# Nanobody changes against an OmpR/PhoB-type domain protein

A tryptophan on a helix is the most distinctive residue of this site, flanked by leucines, phenylalanines and loops rich in acidic side chains. The target is an OmpR/PhoB-type domain-containing protein from the Rhizobium/Agrobacterium group, and the binder is a 117-residue nanobody. All structures and binding outcomes here come from computation, not experiment.

Target sequence: MKKSITPAPVFLKFTGYMIQDFEMFESLDGVLLLGLYHLTKKERNELNTFLASLLRSDISDRLIGDLWNTSNAEFGAEGKGIRWLLNRTVELIEGDDGTDGYYLRRS

Starting nanobody: QVQLQESGGGLVQPGGSLRLSCAASGFTFSTYEMRWYRQAPGEEREFVAFINPDGSLTNYADSVKGRFTISRDNGKNTLYLQMNSLKPEDTAVYFCVAIDRGGTQSWGQGTQVTVSS

Structure prediction before any mutation:
Amino acid sequence: MKKSITPAPVFLKFTGYMIQDFEMFESLDGVLLLGLYHLTKKERNELNTFLASLLRSDISDRLIGDLWNTSNAEFGAEGKGIRWLLNRTVELIEGDDGTDGYYLRRS
Amino acid sequence: QVQLQESGGGLVQPGGSLRLSCAASGFTFSTYEMRWYRQAPGEEREFVAFINPDGSLTNYADSVKGRFTISRDNGKNTLYLQMNSLKPEDTAVYFCVAIDRGGTQSWGQGTQVTVSS
């Protein structure tokens, strides 16, 4: 049946901050935090809802890769690596240790 | 304490290969992003490659893409850089870098690679 994923609008907004030049950041978290800081709290909650639902499904690595590689992100990667990035994004949104913004303040 | 010890550098002819290793201790290696950087005499340190904690995501500087391969063995707490088709411009000190979830970078002391011709 249908196996295409319709991205939430906030996912497209978020991936527009996923720039290719990783060396500008001291870590992968810094890239993800750049995108998260440009979202409102409501948008971060919407993104979290979309990602958490997607990642709890039986979605294949291929479909996750396809979703990312047709988004606004400047870089592509294989679906397993994208799954890791999206899981890390959820961890950063759901984290309660007060570290959101940490990478931007340090850079 | 993060401890990083690079090895495997040396003198090699253009077109040759080397495999660098970085032995890690004093931290939970499998939760750290790892990177290779290099620095030629009189130059700034230059990004070479990164690998995420479980090894599922890698990327490279354009100058080494297709010739170098970063990898990790989390069972042996070791980071690797396979360097093929070496050129004189790859001559540099190569550094292993470990990055925690707080974004703090910890640097090894480096290993010299000399591609002489």

Numbering runs sequentially along each chain and follows no antibody scheme. Each round alters the working design, the best so far, and is compared with it.

## Round 1: F50V/Q105E

The binder's Phe50, in CDR2, rests against target Phe22 and Leu28, while its Gln105, in CDR3, hydrogen-bonds to the backbone of target Glu26. The pair of changes brings a predicted gain and enters the working design.

Val50 keeps both hydrophobic partners with less bulk, whereas Glu105 loses the hydrogen bond and only grazes Glu26. A better fit at position 50 may outweigh that loss, though this round cannot separate the changes.

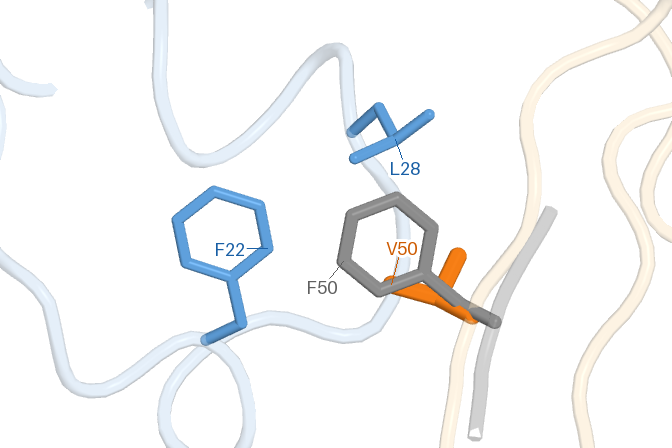
F50V beside target Phe22 and Leu28, with the old side chain gray, the new one orange and target residues blue. The close-ups each come from a single predicted structure, whose polar contacts are dashed; the text counts only contacts that most of the models share.

## Round 2: E33W

In CDR1, the binder's Glu33 touches target Ser27 and Leu28 and hydrogen-bonds to the Leu28 backbone. With tryptophan here, the design ranks far lower.

The variant has no reliable modelled pose. An indole cannot accept a hydrogen bond as a carboxylate does, and it probably crowds the target's loop.

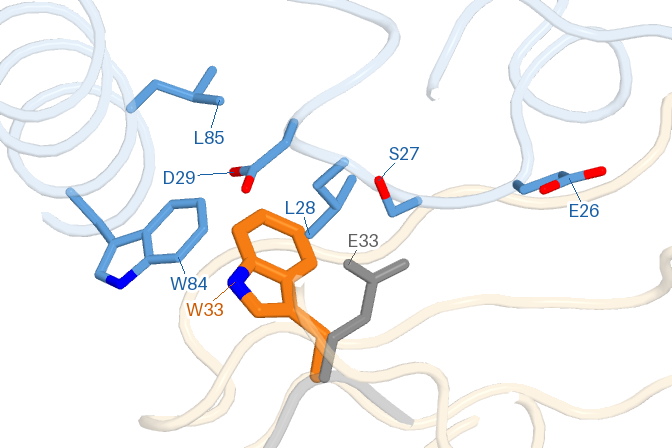
E33W, overlaid on the earlier design's pose, near target Ser27, Leu28 and Asp29.

## Round 3: P53V/R101Q

Pro53 of CDR2 lies against target Trp84. Arg101 of CDR3 forms a salt bridge with target Glu91 but also sits near the like-charged Arg88. Computed binding goes down.

Val53 still meets Trp84, while Gln101 only brushes target Asp29 and Arg88. Losing proline's rigidity could be responsible, as could the altered contacts at position 101.

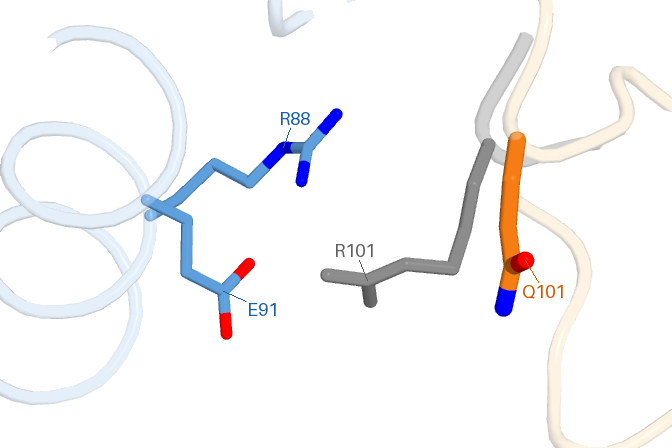
R101Q with target Arg88 and Glu91.

## Round 4: N59V/R101Y

The binder's Asn59, in CDR2, touches target Phe22, and its Arg101 pairs with target Glu91. This variant is predicted to bind more weakly.

Val59 reaches target Phe75 as well as Phe22, but Tyr101 hardly engages anything beyond a faint contact with Asp29. New hydrogen bonds link binder Arg35, Phe47 and Ser56 to target Phe22, Glu23 and Gly81, respectively. Added contacts thus do not guarantee a predicted gain, and neither change can be singled out.

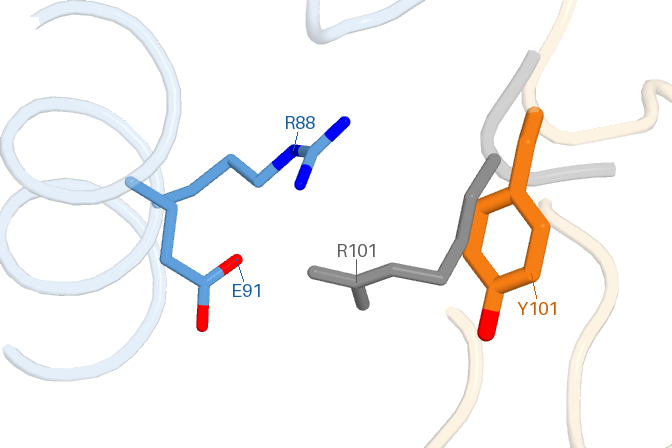
R101Y with target Arg88 and Glu91.

## Round 5: N59D

Here the binder's Asn59, next to target Phe22, changes alone. Predicted affinity is lower.

Asp59 has nearly the same shape and keeps the contact. The likely cost is its charge, which is hard to strip of water beside an aromatic ring.

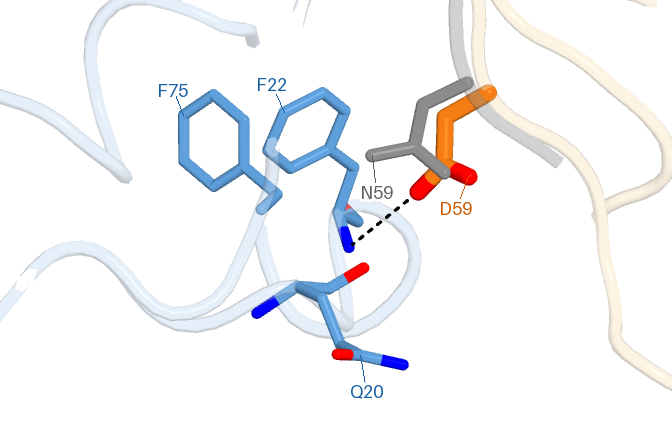
N59D among target Gln20, Phe22 and Phe75.

## Round 6: S56L

Ser56 of CDR2 sits against target Lys80. Leucine in its place produces a large predicted loss.

Leu56 touches the same lysine, so the contacts do not explain the drop. A small polar residue may better suit the CDR2 turn or this charged neighbor.

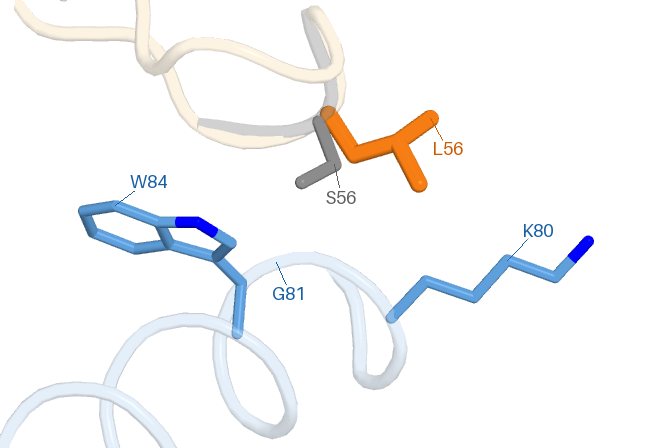
S56L near target Lys80, Gly81 and Trp84.

## Round 7: N59L

The binder's Asn59, which contacts target Phe22, becomes hydrophobic. The design ranks about the same, and the asparagine stays.

Leu59 touches both Phe22 and Phe75 of the target. Binder Ser56 and Asp62 gain hydrogen bonds to target Gly81 and Gln20, and binder Ile99 reaches Glu26, all without net benefit. Position 59 appears to accept a neutral side chain more readily than an acidic one.

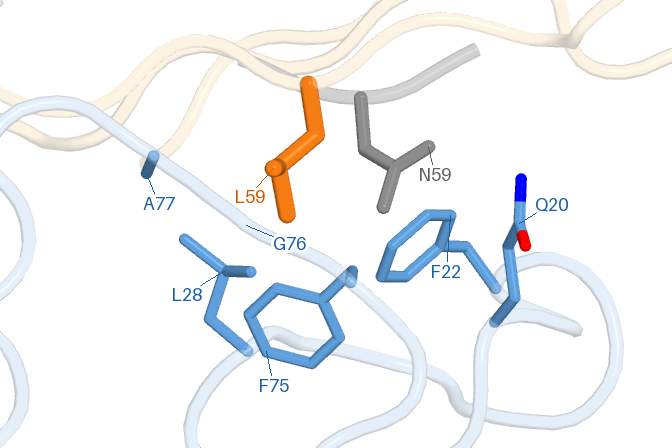
N59L among target Gln20, Phe22 and Phe75.

## Round 8: E33D/L57D

The binder's Glu33 hydrogen-bonds to the backbone of target Leu28, and Leu57 of CDR2 nestles against target Leu28 and Leu85. Computed binding falls steeply.

No dependable pose emerges. Asp33 may be too short for the backbone bond, and Asp57 would bring a charge into a hydrophobic patch. Either could be enough.

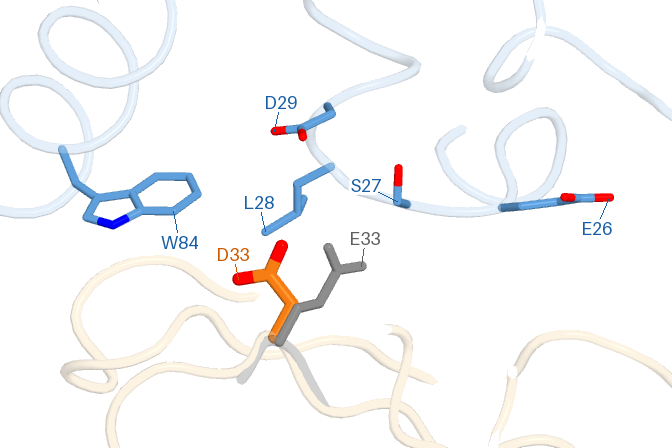
E33D, overlaid on the earlier design's pose, near target Ser27, Leu28 and Asp29.

## Round 9: N52G/R101L

Asn52 of CDR2 lies against target Trp84, while the binder's Arg101 holds its salt bridge to target Glu91. The variant ranks much lower.

Its placement on the target is uncertain. Glycine removes the side chain facing Trp84 and may loosen CDR2, while leucine is probably a poor match for charged surroundings. Their separate effects are unknown.

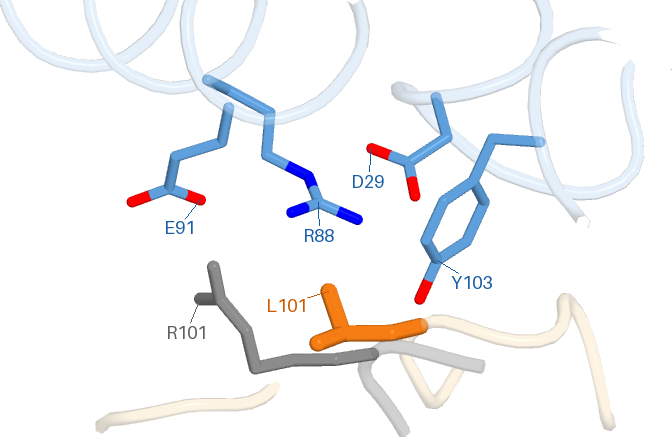
R101L near target Asp29, Arg88, Glu91 and Tyr103.

## Round 10: E105Q

The binder's Glu105, carried since round 1, makes only marginal contact with target Glu26. On reverting to glutamine, the design is predicted to bind more tightly and becomes the working design.

The hydrogen bond to the Glu26 backbone returns. An amide can donate such a bond, and it probably also avoids repulsion between the glutamates. F50V is now the only difference from the start, so it earns the credit for round 1.

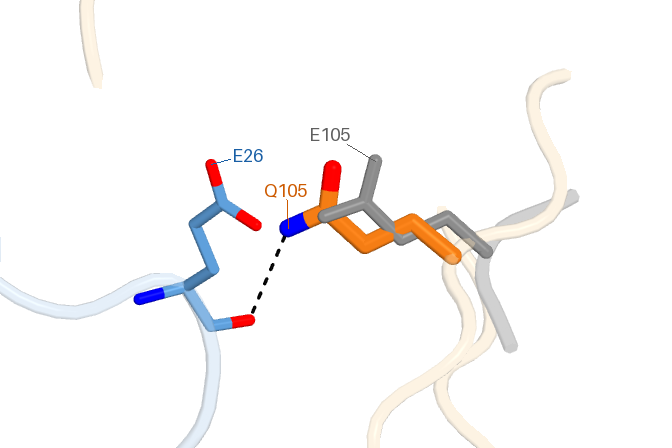
E105Q beside target Glu26.

## Round 11: I99V/G102R

In CDR3, Ile99 touches target Ser27, and Gly102 makes a backbone hydrogen bond to target Tyr103. Predicted affinity is higher, and both changes are carried forward.

Val99 keeps the Ser27 contact. Arg102 retains the backbone bond and lays its long side chain against target Thr99 and Tyr102. The binder's Arg101 also gains contact with target Gly98 and hydrogen bonds to Asp97 and Tyr103. CDR3 seems better seated, although neither change is tested alone.

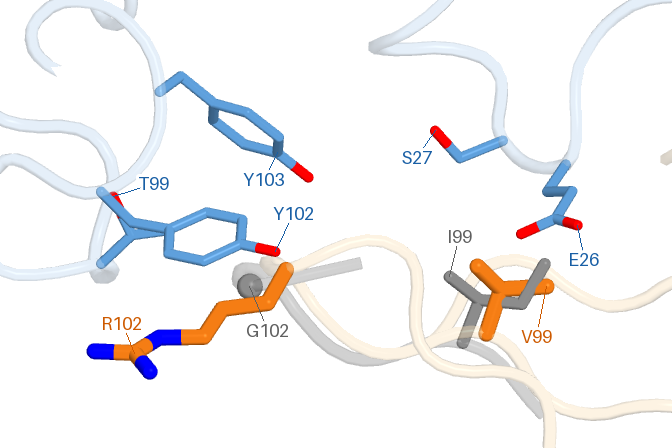
I99V/G102R with target Ser27, Thr99, Tyr102 and Tyr103.

## Round 12: N52V/V99T

The binder's Asn52 faces target Trp84, and its Val99 faces target Ser27. The result is a large predicted loss.

Both new residues keep those partners. However, binder Leu57 parts from target Leu28, and binder Arg101 from Asp97 and Gly98. Branching at position 52 or polarity at position 99 may shift the loops, with effects beyond the changed residues.

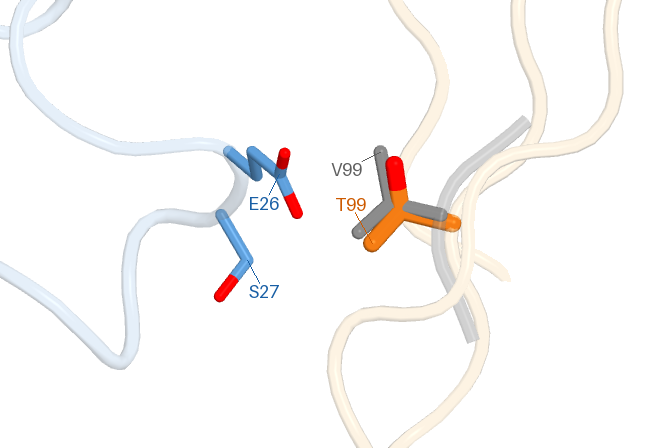
V99T near target Glu26 and Ser27.

## Round 13: N52W

The binder's Asn52, against target Trp84, becomes a tryptophan itself. This design is predicted to bind far more weakly.

The model yields no trustworthy pose, suggesting there is no room to stack the rings. Together with the glycine and valine variants, this hints that asparagine's particular size and polarity suit the position.

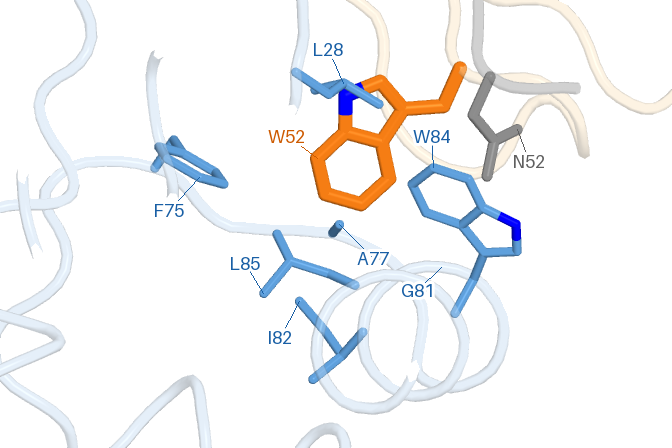
N52W among target Leu28, Gly81, Trp84 and Leu85.

## Round 14: V50F/R102G

The binder's Val50 contacts target Phe22 and Leu28, and its Arg102 contacts target Thr99, Tyr102 and Tyr103. With both starting residues restored, computed binding goes down sharply.

Phe50 meets the same partners as valine, but Gly102 holds no lasting contact. Binder Arg101 and Gly103 lose their backbone bonds to target Tyr103, and Arg101 leaves Gly98. This is consistent with Arg102 steadying CDR3, though the bulkier Phe50 probably contributes to the loss.

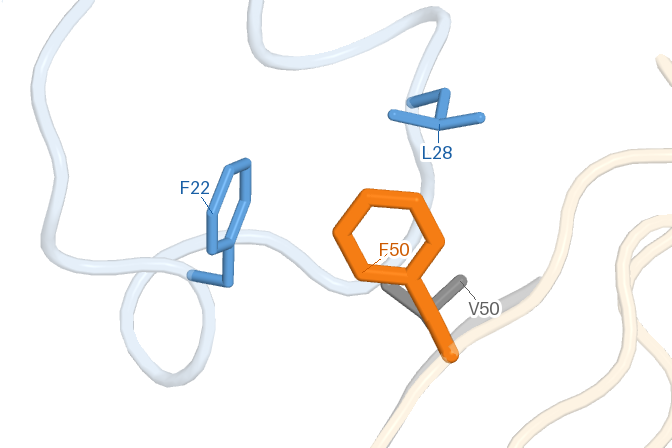
V50F beside target Phe22 and Leu28.

## Round 15: R35K/L57V

Arg35 of CDR1 hydrogen-bonds to the backbone of target Phe25 and touches Glu26 and Ser27. The binder's Leu57 spans target Leu28, Gly81 and Leu85. The variant ranks lower.

Lys35 bonds to the backbone of Phe25 and Glu26 but loses arginine's packing, and Val57 no longer reaches Leu28. Binder Phe47, Arg101 and Gly103 also lose contacts with target Phe22, Asp97 and Tyr103, respectively. The smaller side chains probably fill the interface less well, in shares that remain unresolved.

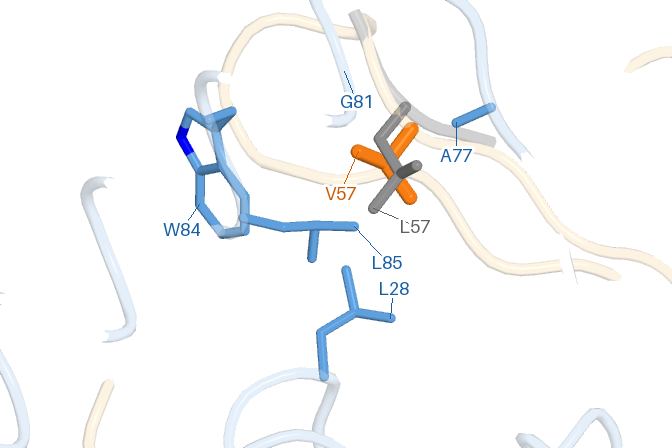
L57V among target Leu28, Gly81 and Leu85.

## Round 16: R101H

The binder's Arg101 pairs with target Glu91, lies near Arg88, touches Gly98 and hydrogen-bonds to Asp97 and Tyr103. With histidine, predicted affinity is essentially unchanged, and the arginine stays.

His101 keeps only the backbone bond to Tyr103. Relief from Arg88 repulsion may offset the lost contacts. The salt bridge looks dispensable here, so the earlier losses involving position 101 cannot simply be blamed on breaking it.

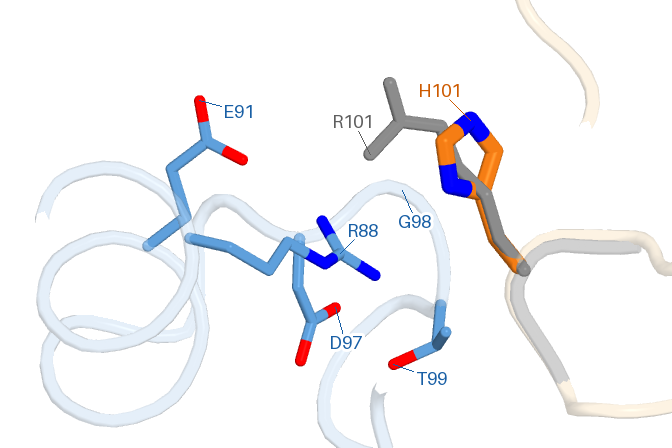
R101H with target Arg88, Glu91, Asp97 and Gly98.

## The final design

The best design is that of round 11, which differs from the start by F50V/I99V/G102R. It ranks far higher than the starting nanobody, and its interface is predicted with confidence.

Final nanobody: QVQLQESGGGLVQPGGSLRLSCAASGFTFSTYEMRWYRQAPGEEREFVAVINPDGSLTNYADSVKGRFTISRDNGKNTLYLQMNSLKPEDTAVYFCVAVDRRGTQSWGQGTQVTVSS

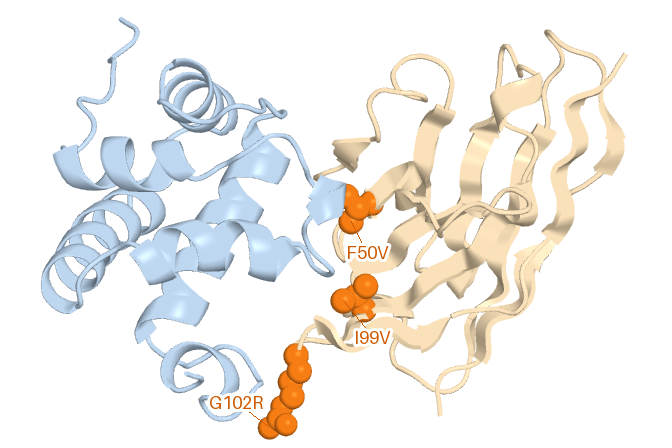
The final complex, with the target pale blue, the binder pale orange and side chains that differ from the start as orange spheres.

## What the target wants

The predictions favor moderately sized hydrophobic residues on the target's Phe22, Leu28 and Leu85 patch: valine over phenylalanine at binder position 50, with leucine retained at 57. Along target Trp84 and Lys80, they favor keeping the compact Asn52, Pro53 and Ser56, although proline is only changed as part of a pair.

The target backbone from Phe25 to Leu28 is best served in these models by hydrogen bonds from binder Glu33, Arg35 and Gln105. In CDR3, Val99 together with Arg102 is favored, with the arginine against target Thr99 and Tyr102 and the binder's backbone bonded to Tyr103. Binder position 101 accepts arginine or histidine, and position 59 asparagine or leucine.

The predictions argue against tryptophan at binder positions 33 and 52, leucine at 56, and negative charge at 59 and 105. Shortening or charging Leu57 also looks unfavorable, though that evidence comes only from paired changes.